Improving an antibody against a conjugal transfer protein

The target is a conjugal transfer protein, or possibly one domain of it, with this sequence: MNETVWLRCPVCGNKTRLKVRHDTELINFPLYCPKCKQETLINVKKTNLSVIKANTQIQKENIEL

Its binding site combines a cysteine-containing loop with neighboring strands. The binder is an antibody Fv that starts as: VH: EVQLVESGGGLVQPKGSLKLSCATSGFTFSDHVMHWVRQAPGKDLEWVARILPKALNYATYYAASVKDRITISRDDSQSMLYLEMNSLRSEDTAMYYCVRGGSLFNPNVLDFWGQGTTLTVSS VL: EIQMTQTTSSLSASLGDRVTISCRASQDVDDMLNWYQQQPDGAVKLLIYYAENLESGVPSRFSGSGSGTDYSLTITNLEQEDIATYFCQQSYTEPLTFGGGTKLEIK

In silico complex, binder last:
């Protein structure tokens, strides 16, 4: 079963332009919300979303590793 | 068992100030968007403000009717939500609810409500 | 801001009845429409989120439907505990806004 669902913005809850499957994994993914114009750094595993940081130095630290 | 317990309500004079508190337990407070919602006597529910978790930079959002007079804040170490209100007016008289936002997919779904605390602004 | 209208302010029904409560948004809210129950003592709980999703712990006799601007809450097999006021709320855009409520009384 490979149904897709819209990935929602953790700031405002509106649909982004991305769909995910139950087995989709996103790691350190910069998610853009077209409604609220926010970019958030997220992980998704088994349709569970976690926010790492928003508008932060986390991306720079990960790159420098 | 999720608990949200508001306190700090009471009677205040016009143009006065008051700070409401909400003590929370039974969930990971630091993961949730938190809201204040109010209801004046005999009136509709009115959303007042929300504050995002640390991962989203504690961003705050306010209803236009209260902007510049009200400050929402949180203390994640004590699992406390606050609402500081200044320049109080008679229309601020209401029951004030501490409200939890849903999971990160549902920040503006209001999935758990406290019992409320009453603010009365004398006229 | 989005205005939420519940045209029926109160209704009476009998135990075991089926009732439908309507909510209209002044613009399309993309199914981001939630339903709440407020008890006479003021206690509030979430029933339905995003138009049709039943909140955990809410009896299956509650259901939601609708899209665009028109939404409904349906309650079947009315029980005494269902005496409450029911509010819709949109979460599509700030400010979050609520309907005026529908007070349900059981004869």
């Amino acid at each position: 079963m490979n149904e897709t669902v819209w990935l929602r913005c953790p700031v405002c809850g509106n649909k982004t332009r991305l769909k995910v499957r139950h087995d989709t994994e996103l790691i350190n993914f910069p998610l853009y919300c077209p409604k609220c114009k926010q970019e958030t750094l997220i992980n998704v595993k088994k349709t569970n979303l976690s926010v790492i940081k928003a508008n932060t130095q986390i991306q720079k630290e990960n790159i420098e590793l | 068992e999720v608990q949200l317990v508001e306190s700090g309500g009471g009677l205040v004079q016009p143009k006065g100030s008051l700070k409401l508190s909400c003590a929370t337990s039974g969930f990971t407070f630091s993961d949730h968007v938190m809201h204040w919602v109010r209801q004046a006597p005999g009136k509709d529910l009115e959303w007042v403000a929300r504050i995002l978790p640390k991962a989203l930079n504690y961003a705050t959002y306010y209803a236009a009717s209260v902007k510049d007079r009200i400050t929402i804040s949180r203390d994640d170490s004590q699992s406390m939500l606050y609402l500081e209100m200044n320049s109080l007016r008679s229309e601020d008289t209401a029951m004030y609810y501490c409200v939890r936002g849903g999971s990160l997919f549902n920040p503006n779904v209001l999935d758990f409500w406290g019992q409320g605390t009453t603010l009365t602004v004398s006229s | 801001e989005i205005q939420m209208t519940q045209t029926t302010s109160s209704l009476s029904a009998s135990l075991g009845d089926r009732v439908t409560i309507s909510c209209r948004a002044s613009q399309d809210v993309d199914d981001m429409l939630n339903w709440y129950q407020q008890q006479p003592d003021g206690a509030v709980k979430l029933l339905i989120y995003y138009a049709e999703n039943l909140e955990s712990g809410v009896p299956s006799r509650f259901s939601g439907s609708g899209s665009g601007t028109d939404y409904s809450l349906t309650i079947t097999n009315l029980e005494q505990e269902d005496i409450a006021t029911y509010f819709c709320q949109q979460s599509y855009t700030e400010p979050l806004t609520f309907g005026g409520g529908t007070k349900l009384e059981i004869k």

Numbering runs sequentially along each chain. All structures here are modeled, and every verdict on binding is a computed prediction rather than a measurement.

On the target, the loop runs from L7 to K15, with K35 in another loop nearby. The strands contribute T40, S50, K53 and the hydrophobic L31, I42, L49 and V51. Each variant is made from the current lead and compared with it, beginning with the starting antibody.

Predicted binding for light-chain Y92L is far worse than that of the current lead. The tyrosine, in CDR-L3, rests against target N14 and K35 and hydrogen-bonds to N14 through its backbone. With leucine, the antibody cannot be placed reliably. Leucine has the same backbone, so the broad tyrosine side chain is probably what is missed.

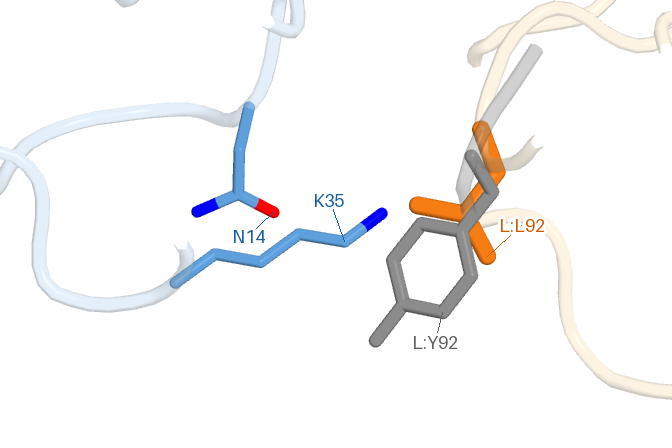
Light-chain Y92L is shown near target N14 and K35, with the old side chain gray, the new one orange and target residues blue. These views use one predicted model apiece and draw its polar contacts as dashes; the text follows the consensus of the predictions, so the two can differ.

The heavy-chain F105W change seems to do little to predicted binding, and it is not kept. In CDR-H3, phenylalanine lies against target L7, R8 and L49. Tryptophan retains these neighbors, reaches T47 and hydrogen-bonds to its backbone. There appears to be room for a larger ring, but added contacts need not bring a gain.

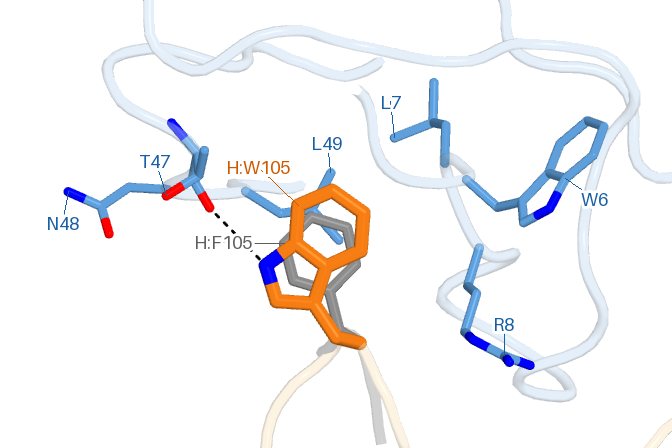
Heavy-chain F105W is shown with target L7, R8, T47 and L49.

Our model estimates that heavy-chain R50G greatly diminishes binding. This CDR-H2 arginine donates a hydrogen bond to the backbone of target V11, and the variant yields no trustworthy complex. Glycine has no side chain to span that distance, and it may also leave a gap within the antibody.

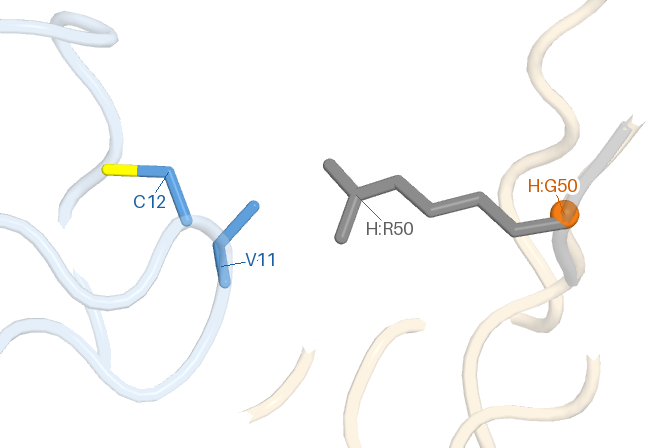
Heavy-chain R50G is overlaid on the earlier pose, beside target V11 and C12.

Predicted binding for heavy-chain G101A is better than that of the current lead. Neither residue at this CDR-H3 position makes lasting contact with the target. Elsewhere, heavy-chain P107 gains contact with target P10 and the backbone of light-chain Y92 hydrogen-bonds to target K35, while light-chain D30 loses its salt bridge to target K15. Alanine allows fewer backbone shapes than glycine, so it may steady the loop. This variant becomes the current lead.

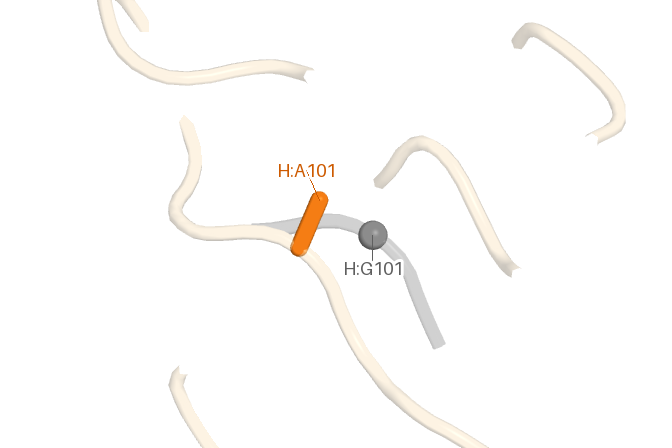
Heavy-chain G101A is shown with no target residue close enough to draw.

The light-chain Y50W change seems to hurt predicted binding. Both rings at this CDR-L2 position lie against target R8, and the salt bridge between light-chain D30 and target K15 even returns. The contacts do not explain the loss, though the bulkier indole may fit less comfortably. Tyrosine stays.

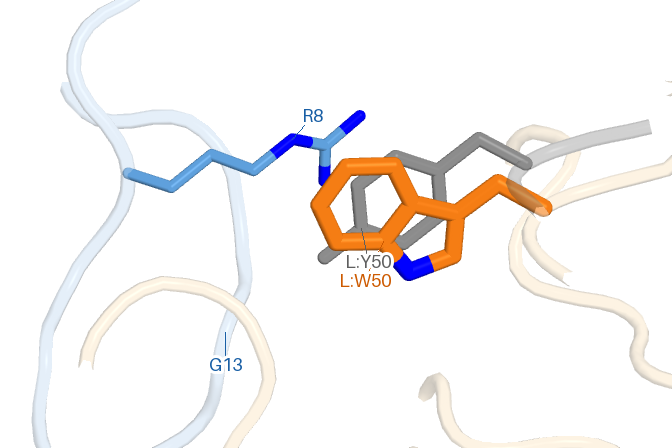
Light-chain Y50W is shown with target R8 and G13.

Our model estimates that heavy-chain L104V + light-chain D30Y + light-chain Y50F diminishes binding. In CDR-H3, valine keeps leucine's contact with target L49 and adds V51. In CDR-L1, the aspartate only grazes target K15, and tyrosine finds no steady partner. Phenylalanine still meets target R8, without the hydroxyl. Losing a negative charge near a basic stretch of the target could matter, but no single substitution can be blamed.

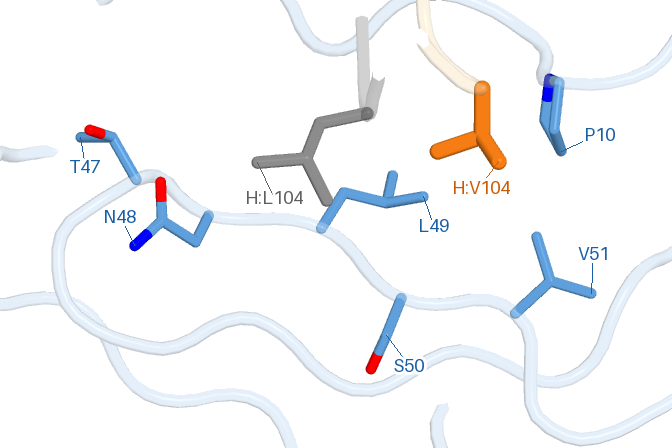
Heavy-chain L104V is shown with target P10 and T47 through V51.

Predicted binding for heavy-chain L104D is about equal to that of the current lead. Aspartate touches target L49 just as leucine does. Burying a charge is usually costly, so this tolerance suggests a partly exposed position whose hydrophobicity contributes little. Leucine is retained.

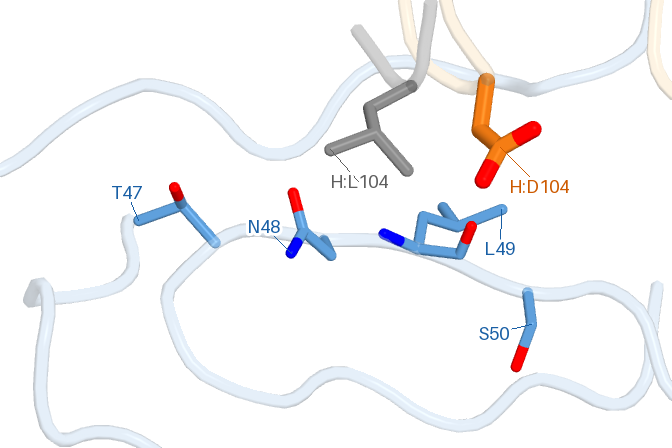
Heavy-chain L104D is shown with target T47, N48, L49 and S50.

The heavy-chain P53I change seems to help predicted binding. Neither proline nor isoleucine at this CDR-H2 position touches the target consistently, so direct contacts offer no explanation. Releasing proline's backbone constraint may let the loop settle more favorably. P53I joins G101A in the current lead.

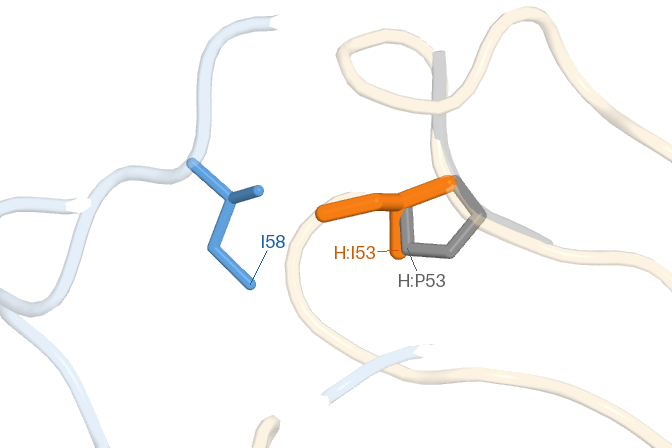
Heavy-chain P53I is shown near target I58, with the old binder overlaid on the new pose.

Our model estimates that heavy-chain N57K + heavy-chain F105Y + light-chain M32Y sharply diminishes binding. In the current lead, N57 in CDR-H2 has no stable partner, F105 touches target L7, and M32 in CDR-L1 sits against target G13 and N14. The variant has no dependable placement, so its contacts are unknown. A rigid ring replacing flexible methionine could crowd the target loop, but the new charge or the hydroxyl at heavy-chain 105 could also be responsible.

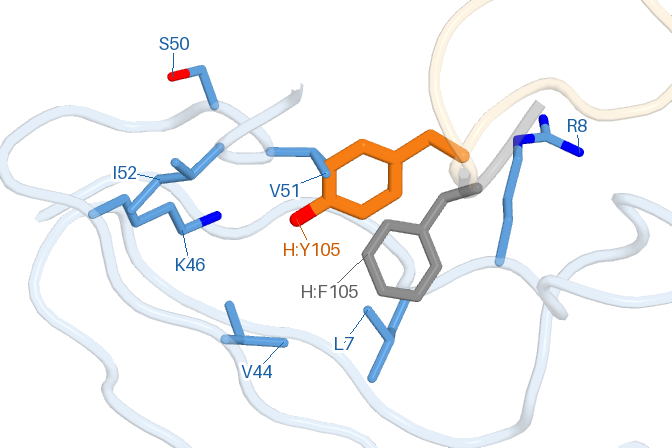
Heavy-chain F105Y is overlaid on the earlier pose, near target L7, R8, S50 and V51.

Predicted binding for heavy-chain N108F + light-chain Y50E + light-chain Y92T is worse than that of the current lead. In CDR-H3, asparagine's hydrogen bond to the backbone of target C12 gives way to simple packing. Glutamate loses tyrosine's contact with target R8 despite its complementary charge, and threonine hydrogen-bonds to R8 instead of engaging N14 and K35.

The whole antibody shifts. Heavy-chain F105 reaches target V5 and V20, and light-chain D30 forms a salt bridge with target R8. Meanwhile heavy-chain P107 leaves target C12 and G13, and light-chain M32 also leaves G13. The new contacts apparently fail to make up for the original fit around the loop.

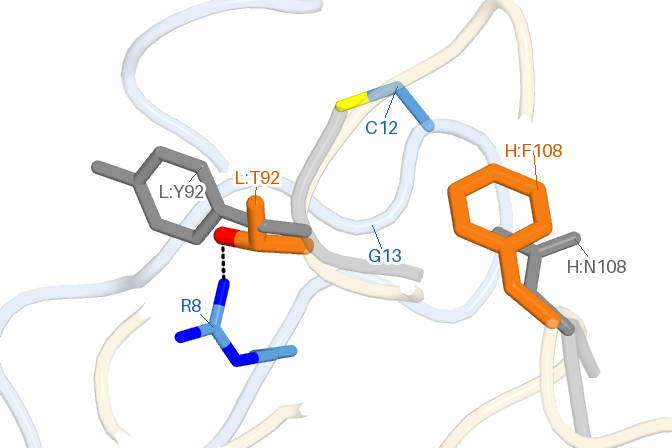
Light-chain Y92T and heavy-chain N108F are shown with target R8, C12 and G13, with the old binder overlaid on the new pose.

The heavy-chain V33T + G102K + D111A change seems to help predicted binding. Position 33 is in CDR-H1 and the others are in CDR-H3, and none holds a target contact before or after. Light-chain Y92 stops packing against target N14, which does not explain a gain. Altered loop shape or charge may contribute, but the substitutions cannot be credited separately. All three pass into the current lead.

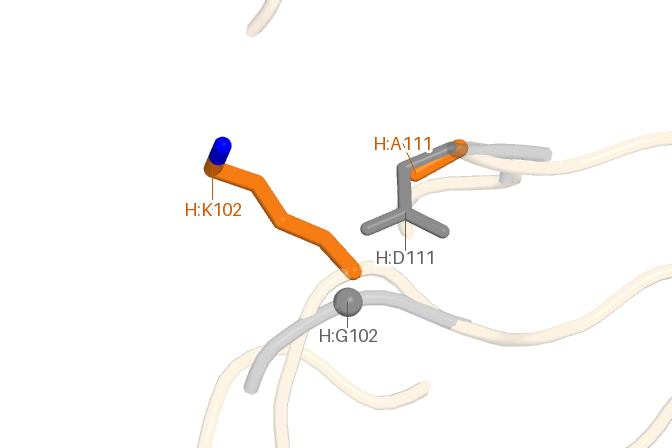
Heavy-chain D111A and G102K are shown with the old binder overlaid on the new pose and no target residue close enough to draw.

Our model estimates that heavy-chain L56W diminishes binding. Leucine in CDR-H2 nestles against target P10, V11, T40 and V51, and tryptophan meets the same residues. Heavy-chain L104 gains contact with target L49, but heavy-chain F105 loses target I42. This largely hydrophobic patch may already be well filled, so that extra bulk disturbs neighboring packing.

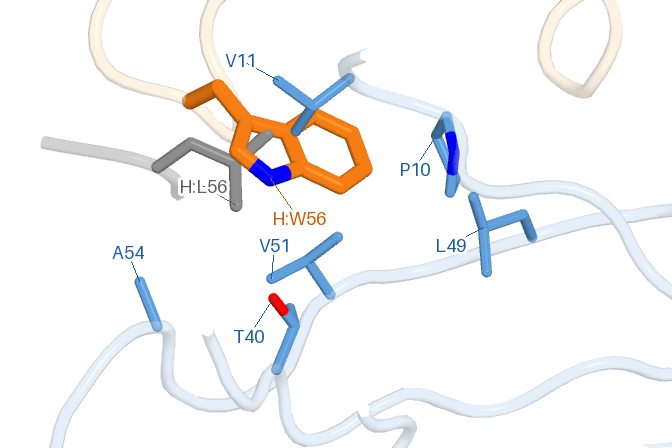
Heavy-chain L56W is shown with target P10, V11, T40 and V51.

Predicted binding for heavy-chain A55N + light-chain Y92H + light-chain E94T is worse than that of the current lead. In CDR-H2, alanine only brushes target V51 and K53, whereas asparagine contacts V51 and I52 and makes hydrogen bonds to the backbones of V51 and A54. Histidine keeps the backbone bond to target N14 but trades packing against K35 for a hydrogen bond. Position 94 in CDR-L3 has no steady contact either way. Heavy-chain L56 and P107 lose target V11 and C12, respectively, suggesting that the new polar contacts come at the expense of the fit on the loop.

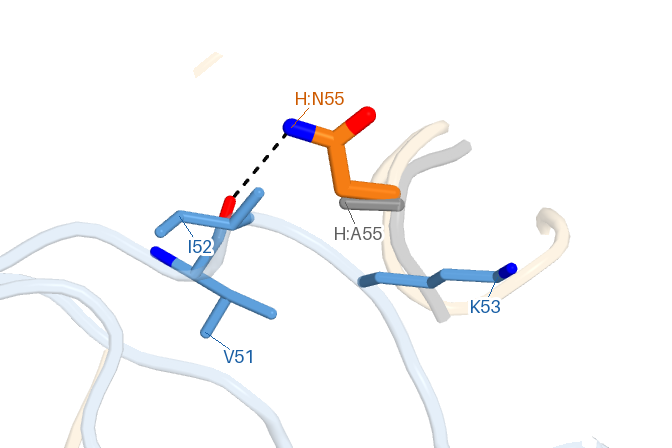
Heavy-chain A55N is shown with target V51, I52 and K53.

The heavy-chain L104A + heavy-chain P107N + light-chain S91R change seems to hurt predicted binding severely. Beforehand, L104 touches target V51, P107 fits against target P10, C12 and G13, and S91 in CDR-L3 skims target C12 and N14. Afterward, no reliable arrangement emerges. Since heavy-chain 104 tolerates aspartate in an earlier lead, losing the proline or forcing a long arginine beside the target loop is a likelier cause, though neither is tested alone.

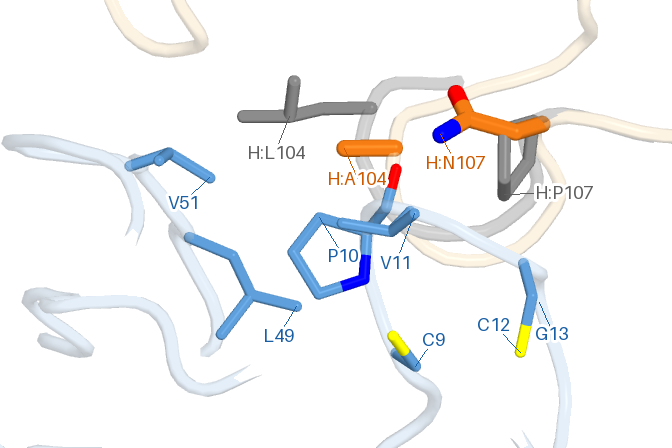
Heavy-chain P107N and L104A are overlaid on the earlier pose, with target C9 through G13, L49 and V51.

Our model estimates that heavy-chain N57G + heavy-chain L104I + light-chain T93I leaves binding about the same. Position 57 still has no steady partner, and isoleucine at 104 exchanges packing against target V51 for glancing contacts with P10 and L49 through V51. In CDR-L3, threonine's hydrogen bond to target K35 becomes a packing contact, while light-chain Y92 gains a hydrogen bond to K35 and packs against N14 again. These exchanges may cancel out, and the current lead stays.

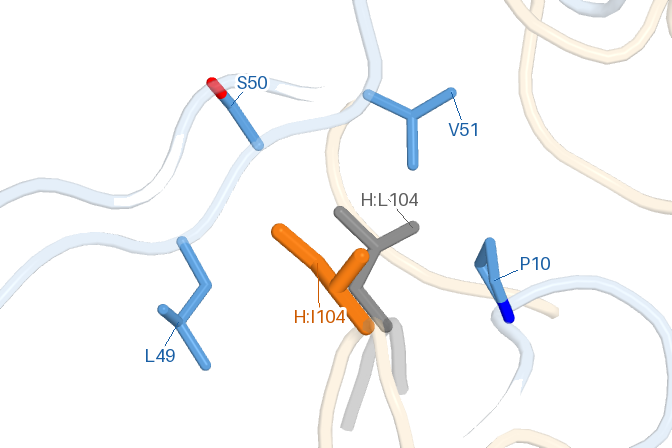
Heavy-chain L104I is shown with target P10, L49, S50 and V51.

Predicted binding for heavy-chain R50G + heavy-chain L56Y + light-chain Y50M is far worse than that of the current lead. The variant replaces the arginine bonded to target V11, the leucine against target P10, V11, T40 and V51, and the ring against target R8. Its position on the target is too uncertain to interpret. R50G alone causes a similarly large predicted loss in the starting antibody, so it may be sufficient here.

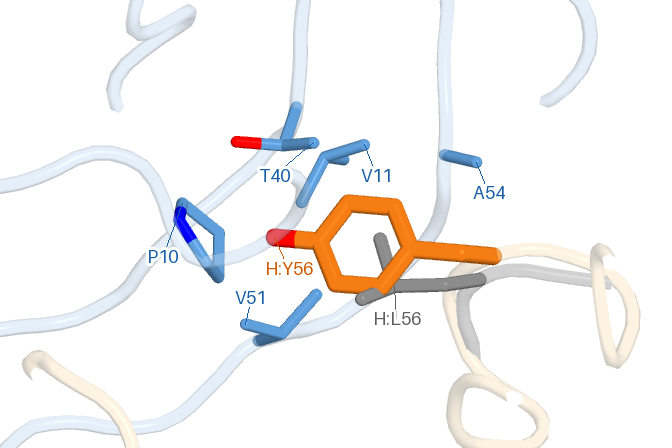
Heavy-chain L56Y is overlaid on the earlier pose, with target P10, V11, T40 and V51.

The best design overall carries heavy-chain V33T + P53I + G101A + G102K + D111A and an unchanged light chain. It is predicted to bind far better than the starting antibody, with moderate confidence in its modeled interface. Its sequence is: VH: EVQLVESGGGLVQPKGSLKLSCATSGFTFSDHTMHWVRQAPGKDLEWVARILIKALNYATYYAASVKDRITISRDDSQSMLYLEMNSLRSEDTAMYYCVRAKSLFNPNVLAFWGQGTTLTVSS VL: EIQMTQTTSSLSASLGDRVTISCRASQDVDDMLNWYQQQPDGAVKLLIYYAENLESGVPSRFSGSGSGTDYSLTITNLEQEDIATYFCQQSYTEPLTFGGGTKLEIK

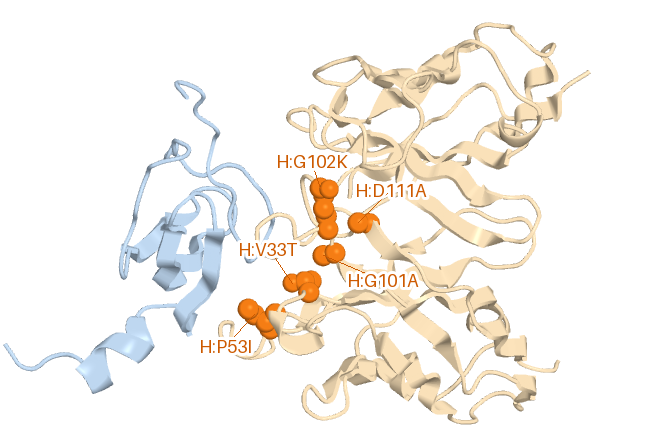
The final complex is shown with the target pale blue, the binder pale orange and side chains that differ from the start as orange spheres.

The predictions favor a binder that closely follows the target's cysteine-containing loop. Heavy-chain R50 and N108 supply polar side chains that hydrogen-bond to the backbone of target V11 and C12, while compact heavy-chain P107 fits against target P10, C12 and G13. Hydrophobic packing comes from heavy-chain L52 on target V11, a medium-sized leucine at heavy-chain 56, and an aromatic ring at heavy-chain 105 that spans target L7, P10, I42 and L49 through V51. On the light chain, tyrosine is favored at 50 against target R8 and at 92 beside target N14 and K35, supported by light-chain M32 and T93. Heavy-chain 104 appears more permissive.

The predictions argue against stripping the side chain from heavy-chain R50, replacing light-chain Y92 with leucine, or putting tryptophan at heavy-chain 56 or light-chain 50. They also disfavor new contacts gained at the cost of those on the target loop. They favor preserving the contacting side chains and adjusting the heavy-chain loop positions around them, where every retained substitution lies without a steady target contact of its own.